The surface covered by the antibody Fv was a patch of β-strands and adjoining loops on the DUF3221 domain-containing protein of Paenibacillus albiflavus, where hydrophobic side chains lay among polar and charged ones. All structures and changes in binding described here were computed, not measured.

Target sequence: MLIMLLITSACNSLSSFNTTIDSISKNEIVVNCSDVINKGKKQANSIGYLCTVDINKSTVFKDISDNPLTLEDFSSGNLIRIVLSTPQPISEKNRRFEVAEIILIKDKVIE

Starting Fv: VH: EVQLVQSGAEVKKPGASVKVSCKASGYTFTDYYMSWVRQAPGQRLEWMGYINPKDGNTKYNEKFTGRVTITRDTSASTAYMELSSLRSEDTAVYYCARAEKYEDGGIGGVFDYWGQGTLVTVSS VL: DIQMTQSPSSLSASVGDRVTITCRASQDITFILNWYQQKPGKAPKLLLYYGDMLESGVPSRFSGSGSGTDYTLTISSLQPEDFATYFCQQSKTPPFTFGGGTKVEIK

Folding the sequences together gives this model.
């Protein structure tokens, strides 16, 4: 007889998402995670959230066509796709994480 | 406002050709890829190809190889799609669709504005 | 060519319901998937692009997620104007290919 485990979905984990770069420093990138954190909220009247992305020597930088890039190819205002090292919830309390990949989508977001 | 206005419905016999026009307004015609997409009755949308209006370069869905030709007239802000050697299975609504700016690094596959569609009926 | 499989092919729902539509690609399209809405006799309308980017003027009740081969479109609270057919489409690799569609009908 198979044992069926009931797994309750408490919080949806994210593996990747699109965002814009707020600022860049040596070992971290600050991104706008407002849409991710506010997703599904009843009154999505905009509280702005920033998240900290920790980068390391294993972090892959590339463009949407898979051409290799380096951190120096990125700047504030870039639209990027972030691929997390480990799927996890991103929330008001969980705004810092490591990334496996950062993918450049375009140089600037058009307002 | 962005608008794509297509030529009117056509009725054709097998073996004939059809040429559908798509006149663009409200944006810089040469900045954006223009695609053609068709929808046969009860079937899914099917991408036929695109043109870069700035230089006239095209890319086609291999399914239509030898039968489809996409052109443009930049002075008229108009794209054209010609389908030759028509068969009854070519009966469909044909759409033009604007795709993302080629300068934005995309390859022309995000269709943000569509024409109203042109019904082409192929019958004996 | 990359084949796009959509499910369900149709569903019935009431105003206010949460609706989820899925789309699977036959090979990895990274995140380069778009969603369209089409009403009878009308051209498709872009809702979402690149997996989760909301097109300008599209209500925030529409959201997208996914990566690799598996993608979802969610309508958090269905409105009367949302009864339509929804299509996914990959734009990673030409030829750009569409799903078979999901018809959302009023219950």
């Amino acid at each position: 007889m198979l044992i069926m485990l009931l797994i309750t979905s408490a919080c949806n984990s994210l593996s990747s998402f699109n965002t814009t770069i707020d600022s860049i420093s040596k070992n971290e990138i600050v991104v706008n995670c407002s849409d991710v954190i506010n997703k599904g909220k009843k009154q999505a009247n905009s509280i702005g959230y920033l998240c900290t992305v920790d980068i390391n020597k294993s972090t892959v930088f590339k463009d949407i066509s898979d051409n290799p890039l380096t951190l120096e190819d990125f700047s504030s205002g870039n639209l990027i796709r972030i691929v997390l090292s480990t799927p996890q919830p991103i929330s008001e309390k969980n705004r810092r994480f490591e990334v496996a990949e950062i993918i450049l989508i375009k140089d600037k977001v058009i307002e | 406002e962005v608008q794509l206005v297509q030529s009117g419905a056509e009725v054709k016999k097998p073996g004939a050709s059809v040429k559908v026009s798509c006149k663009a307004s409200g944006y810089t015609f040469t900045d954006y890829y223009m695609s053609w997409v068709r929808q046969a009755p009860g079937q899914r949308l099917e991408w036929m190809g695109y043109i870069n209006p700035k230089d006239g370069n095209t890319k086609y869905n291999e399914k239509f190889t030898g039968r489809v030709t996409i052109t443009r007239d930049t002075s008229a802000s108009t794209a054209y799609m010609e389908l030759s050697s028509l068969r009854s299975e070519d009966t469909a609504v044909y759409y033009c669709a604007r795709a993302e700016k080629y300068e934005d690094g995309g390859i022309g596959g995000v269709f943000d504005y569509w024409g109203q569609g042109t019904l082409v009926t192929v019958s004996s | 060519d990359i084949q796009m499989t959509q499910s369900p092919s149709s569903l019935s729902a009431s105003v206010g319901d949460r609706v989820t539509i899925t789309c699977r690609a036959s090979q990895d399209i990274t995140f380069i998937l778009n969603w369209y809405q089409q009403k009878p006799g009308k051209a498709p309308k872009l809702l979402l692009y690149y997996g989760d980017m909301l097109e300008s003027g599209v209500p925030s009740r529409f959201s997208g997620s996914g990566s690799g081969t598996d993608y979802t479109l969610t309508i958090s609270s269905l409105q009367p104007e949302d009864f339509a057919t929804y299509f996914c489409q990959q734009s990673k690799t030409p030829p750009f290919t569409f799903g078979g569609g999901t018809k959302v009908e009023i219950k």

HC and LC mark the antibody's heavy and light chains, each numbered sequentially, and residues without a chain label belong to the target.

At first the light chain carried the interface. LC F31, LC I32 and LC Y50 gathered around target I64, LC D52 engaged N18 and R81, and LC K92 paired with D66. Each design was built on the best so far, the incumbent, and compared with it.

The first design combined HC D104->S in CDR-H3 with LC D52->I in CDR-L2, and ranked far lower. HC D104 had only grazed the target, whereas LC D52 had hydrogen-bonded to N18 and formed a salt bridge with R81. An isoleucine side chain can do neither, which suggested a cause, but no reliable pose was obtained.

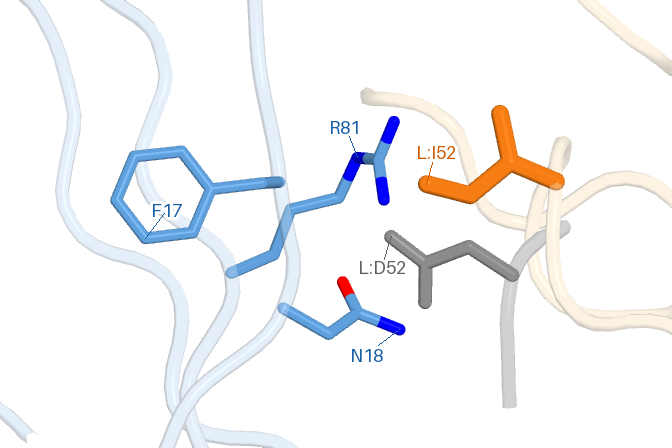
LC D52->I beside target F17, N18 and R81, with the old side chain gray, the new one orange and target residues blue. In every panel, a dashed line is a polar contact in that particular model; only those that persist from model to model count as bonds in the text.

For HC I107->L in CDR-H3 with LC G51->D in CDR-L2, the predicted effect was positive. Neither original residue had held a steady contact. The leucine brushed I64 and S65, while the aspartate lay against R81 and formed a salt bridge. A second carboxylate beside that arginine was a plausible gain, although the substitutions were not tested separately. Both entered the incumbent.

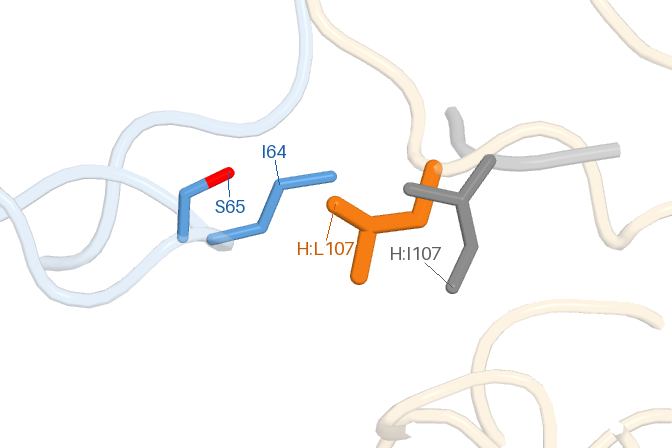
HC I107->L near target I64 and S65.

HC L107->N with LC K92->Y in CDR-L3 was disfavored by the calculation. The asparagine gave up leucine's light touch on I64 and S65, and the uncharged tyrosine could not replace lysine's salt bridge to D66. LC D51 also stopped resting against R81. Any of these losses could have contributed.

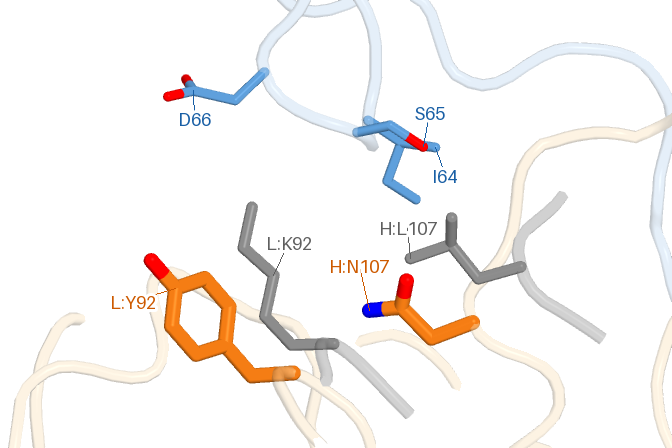
LC K92->Y and HC L107->N with target I64, S65 and D66.

The design carrying HC D31->S in CDR-H1 and HC Y102->F in CDR-H3 ranked higher. Neither position touched the target steadily before or after, so their own contacts did not explain this. The pose shifted, however: HC E100 gained a salt bridge to K106, the HC G105 backbone hydrogen-bonded to the same lysine, and HC D104 bonded to D107 backbone to backbone. The benefit seemed indirect, and both substitutions were kept.

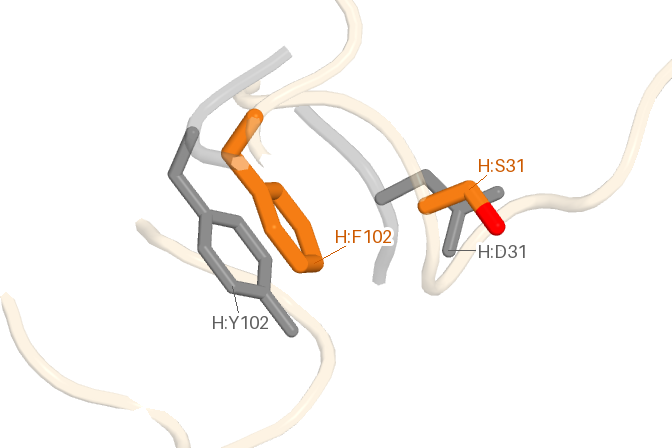
HC D31->S and HC Y102->F, with no target residue near enough to draw.

Pairing HC D104->V with LC E55->Q in CDR-L2 had a negative predicted effect. Glutamine removed a negative charge near E111, and valine found V109, but the backbone bond to D107 vanished. So did the links from HC E100 and HC G105 to K106, and a backbone bond between HC G106 and I105. A new hydrogen bond from LC S67 to S15 apparently did not compensate.

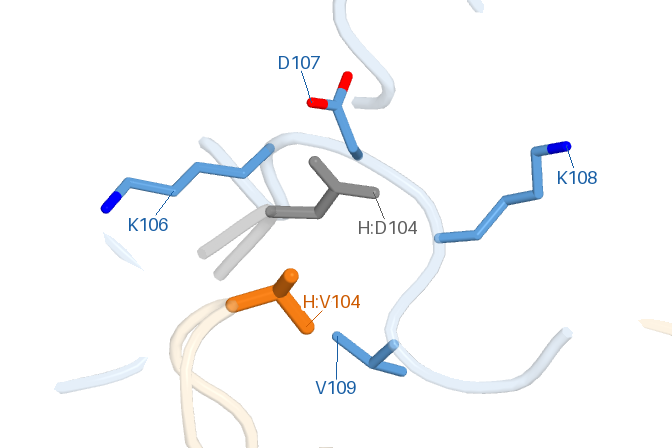
HC D104->V beside target K106, D107, K108 and V109.

LC Y50->F with LC D52->E, both in CDR-L2, was strongly disfavored. Phenylalanine retained the contacts with N18, I64 and I105 but lost K106. The longer glutamate still reached R81 and the N18 backbone, and touched F17, but lost the hydrogen bond to the N18 side chain. The pose moved, trading CDR-H3's bonds to K106 and D107 for salt bridges from HC D112 and LC E55 to K108. Even conservative substitutions could thus rearrange the modelled interface.

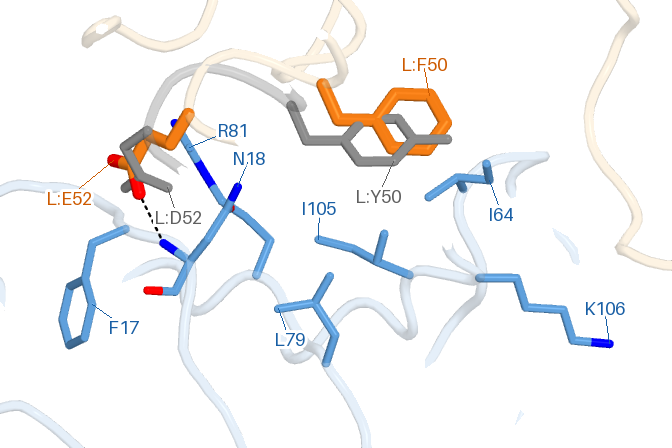
LC Y50->F and LC D52->E among target F17, N18, I64, R81, I105 and K106.

When LC D52->E was combined instead with the framework substitution LC Y49->D, the design ranked lower. Glutamate again missed the side-chain hydrogen bond to N18, and the small, charged aspartate lost the tyrosine's contact with hydrophobic I110. HC V110 also left target I110, and HC G105 and HC G106 lost their backbone bonds, though LC K92 gained a hydrogen bond to the I64 backbone.

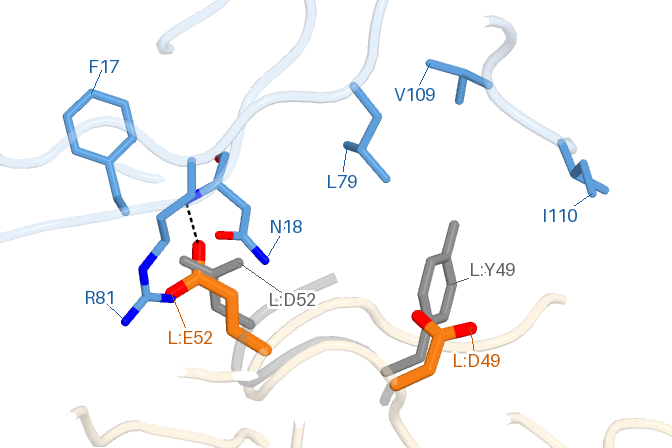
LC D52->E and LC Y49->D with target F17, N18, R81 and I110.

The calculation disfavored HC E100->Y together with HC E103->Y, both in CDR-H3. The first glutamate had paired with K106, the second had skimmed D107, and neither tyrosine made a lasting contact. The pose shifted and the loop's backbone bonds to I105, K106 and D107 disappeared, suggesting that the salt bridge had helped position it.

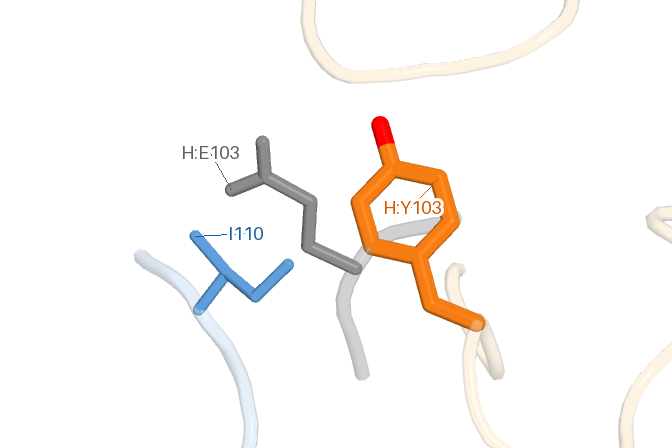
HC E103->Y near target I110, with the old binder superimposed on the new pose.

LC F31->L in CDR-L1 with LC S56->Y in CDR-L2 ranked far below the incumbent. The phenylalanine had spanned I64, R81, I103 and I105, while the serine had scarcely reached E111. Leucine may have been too small to replace the ring, but the complex could not be modelled with confidence.

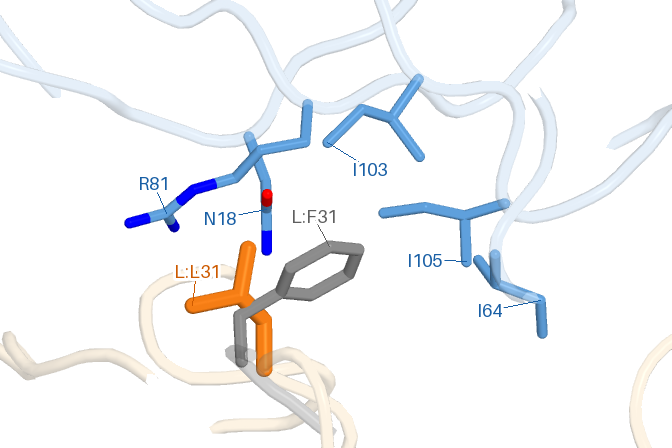
LC F31->L among target N18, I64, R81, I103 and I105.

The predicted effect of LC I32->A in CDR-L1 with LC Y49->R was strongly negative. The original residues had rested on I64 and I110, respectively. Shortening one and putting a charge on the other probably spoiled hydrophobic packing, although there was no dependable pose to confirm it.

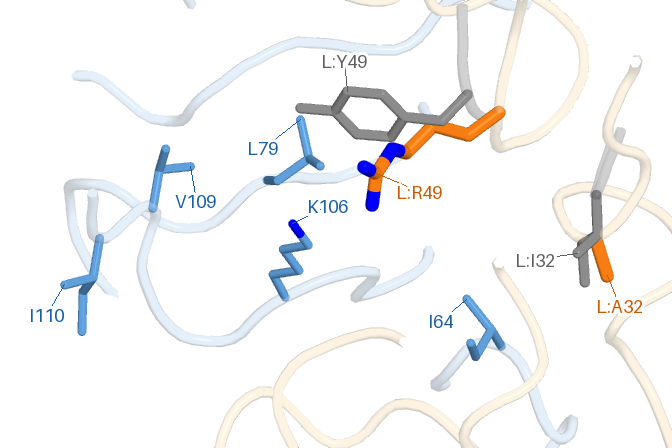
LC Y49->R and LC I32->A with target I64, L79, K106, V109 and I110.

Combining the reversion HC L107->I with LC D52->W gave a much lower rank. In the incumbent, the leucine lay against I64 and the aspartate joined N18 to R81. Bulky, neutral tryptophan seemed ill suited to that polar site, but the antibody's placement was too uncertain to show new contacts.

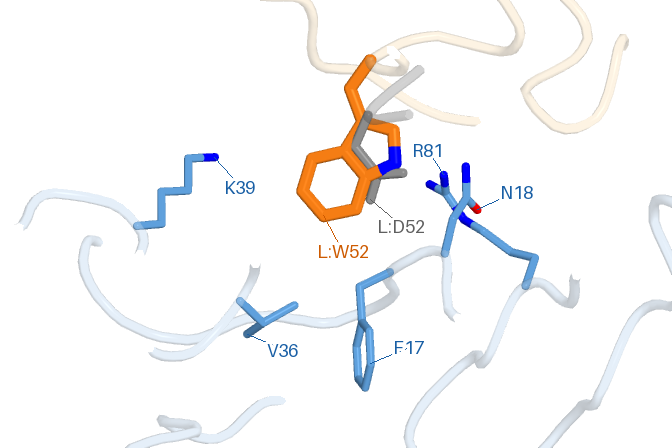
LC D52->W near target F17, N18, V36, K39 and R81.

HC L107->E with LC P94->L in CDR-L3 ranked lower. The light-chain position made no steady contact either way. Glutamate lost leucine's contact with I64, as might be expected of a charge beside a hydrophobic residue, and CDR-H3 also let go of its bonds to K106 and D107.

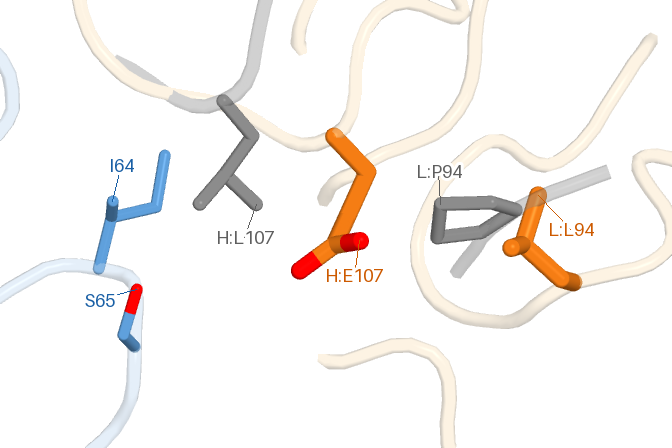
HC L107->E and LC P94->L with target I64 and S65.

For the neighboring substitutions HC D104->S and HC G105->L, the predicted effect was negative. Serine lost the backbone bond to D107. In a shifted pose, the new leucine touched target L104, and its backbone bonded to S65 instead of K106. HC E100, HC G106 and HC L107 lost their holds on K106, I105 and I64. Glycine's flexibility may have mattered for the earlier fit.

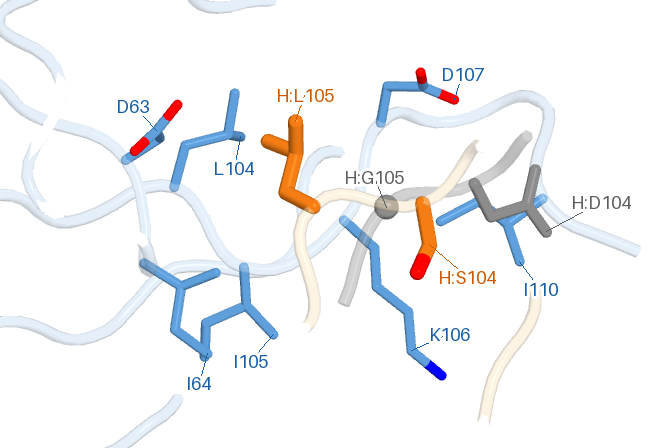
HC G105->L and HC D104->S among target I64, L104, I105, K106 and D107.

HC N52->D in CDR-H2 with LC E55->Q was disfavored. Neither new side chain contacted the target steadily. The like-charge pairing with E111 was gone, but a shift in pose brought HC D104 close to another acid, D63, and broke CDR-H3's backbone bonds to I105, K106 and D107. The contacts did not reveal why the pose moved.

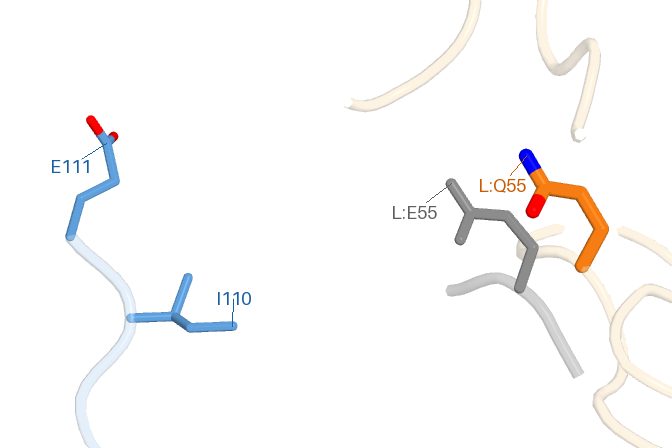
LC E55->Q beside target I110 and E111.

HC M34->I in CDR-H1 with LC E55->Q was favored by the calculation. The heavy-chain position had no steady contact before or after, while glutamine lightly touched I110 and removed the negative charge near E111. Relief of repulsion may have helped, but the same glutamine had appeared in two lower-ranking designs, so its partner seemed to matter. Both substitutions were carried forward.

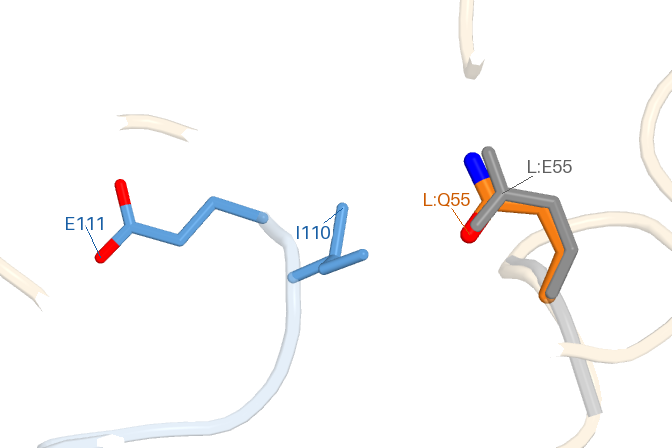
LC E55->Q with target I110 and E111.

This design was the best overall and ranked far higher than the start. It carried HC D31->S, HC M34->I, HC Y102->F, HC I107->L, LC G51->D and LC E55->Q, and its interface was predicted with confidence.

Final Fv: VH: EVQLVQSGAEVKKPGASVKVSCKASGYTFTSYYISWVRQAPGQRLEWMGYINPKDGNTKYNEKFTGRVTITRDTSASTAYMELSSLRSEDTAVYYCARAEKFEDGGLGGVFDYWGQGTLVTVSS VL: DIQMTQSPSSLSASVGDRVTITCRASQDITFILNWYQQKPGKAPKLLLYYDDMLQSGVPSRFSGSGSGTDYTLTISSLQPEDFATYFCQQSKTPPFTFGGGTKVEIK

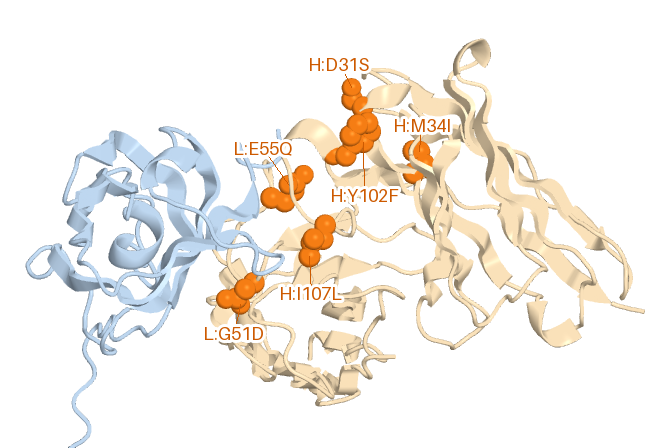
The whole final complex, with the target pale blue, the binder pale orange and side chains that differ from the start as orange spheres.

Because substitutions came in pairs, the preferences at single positions remained inferences. The predictions favored hydrophobic cover for target I64 and its neighbors, with aromatics at LC 31 and LC 50 and aliphatic side chains at LC 32 and HC 107, plus tyrosine at LC 49 against I110. They favored aspartates at LC 51 and LC 52 facing R81, the latter also bonding to N18, glutamate at HC 100 facing K106, and, more tentatively, neutral glutamine at LC 55. In CDR-H3 they favored keeping HC D104, HC G105 and HC G106, whose backbone bonded to the target from I105 to D107. The changes to avoid were replacing LC D52, even with glutamate, making the hydrophobic contacts smaller or more polar, and drawing CDR-H3 away from its backbone partners.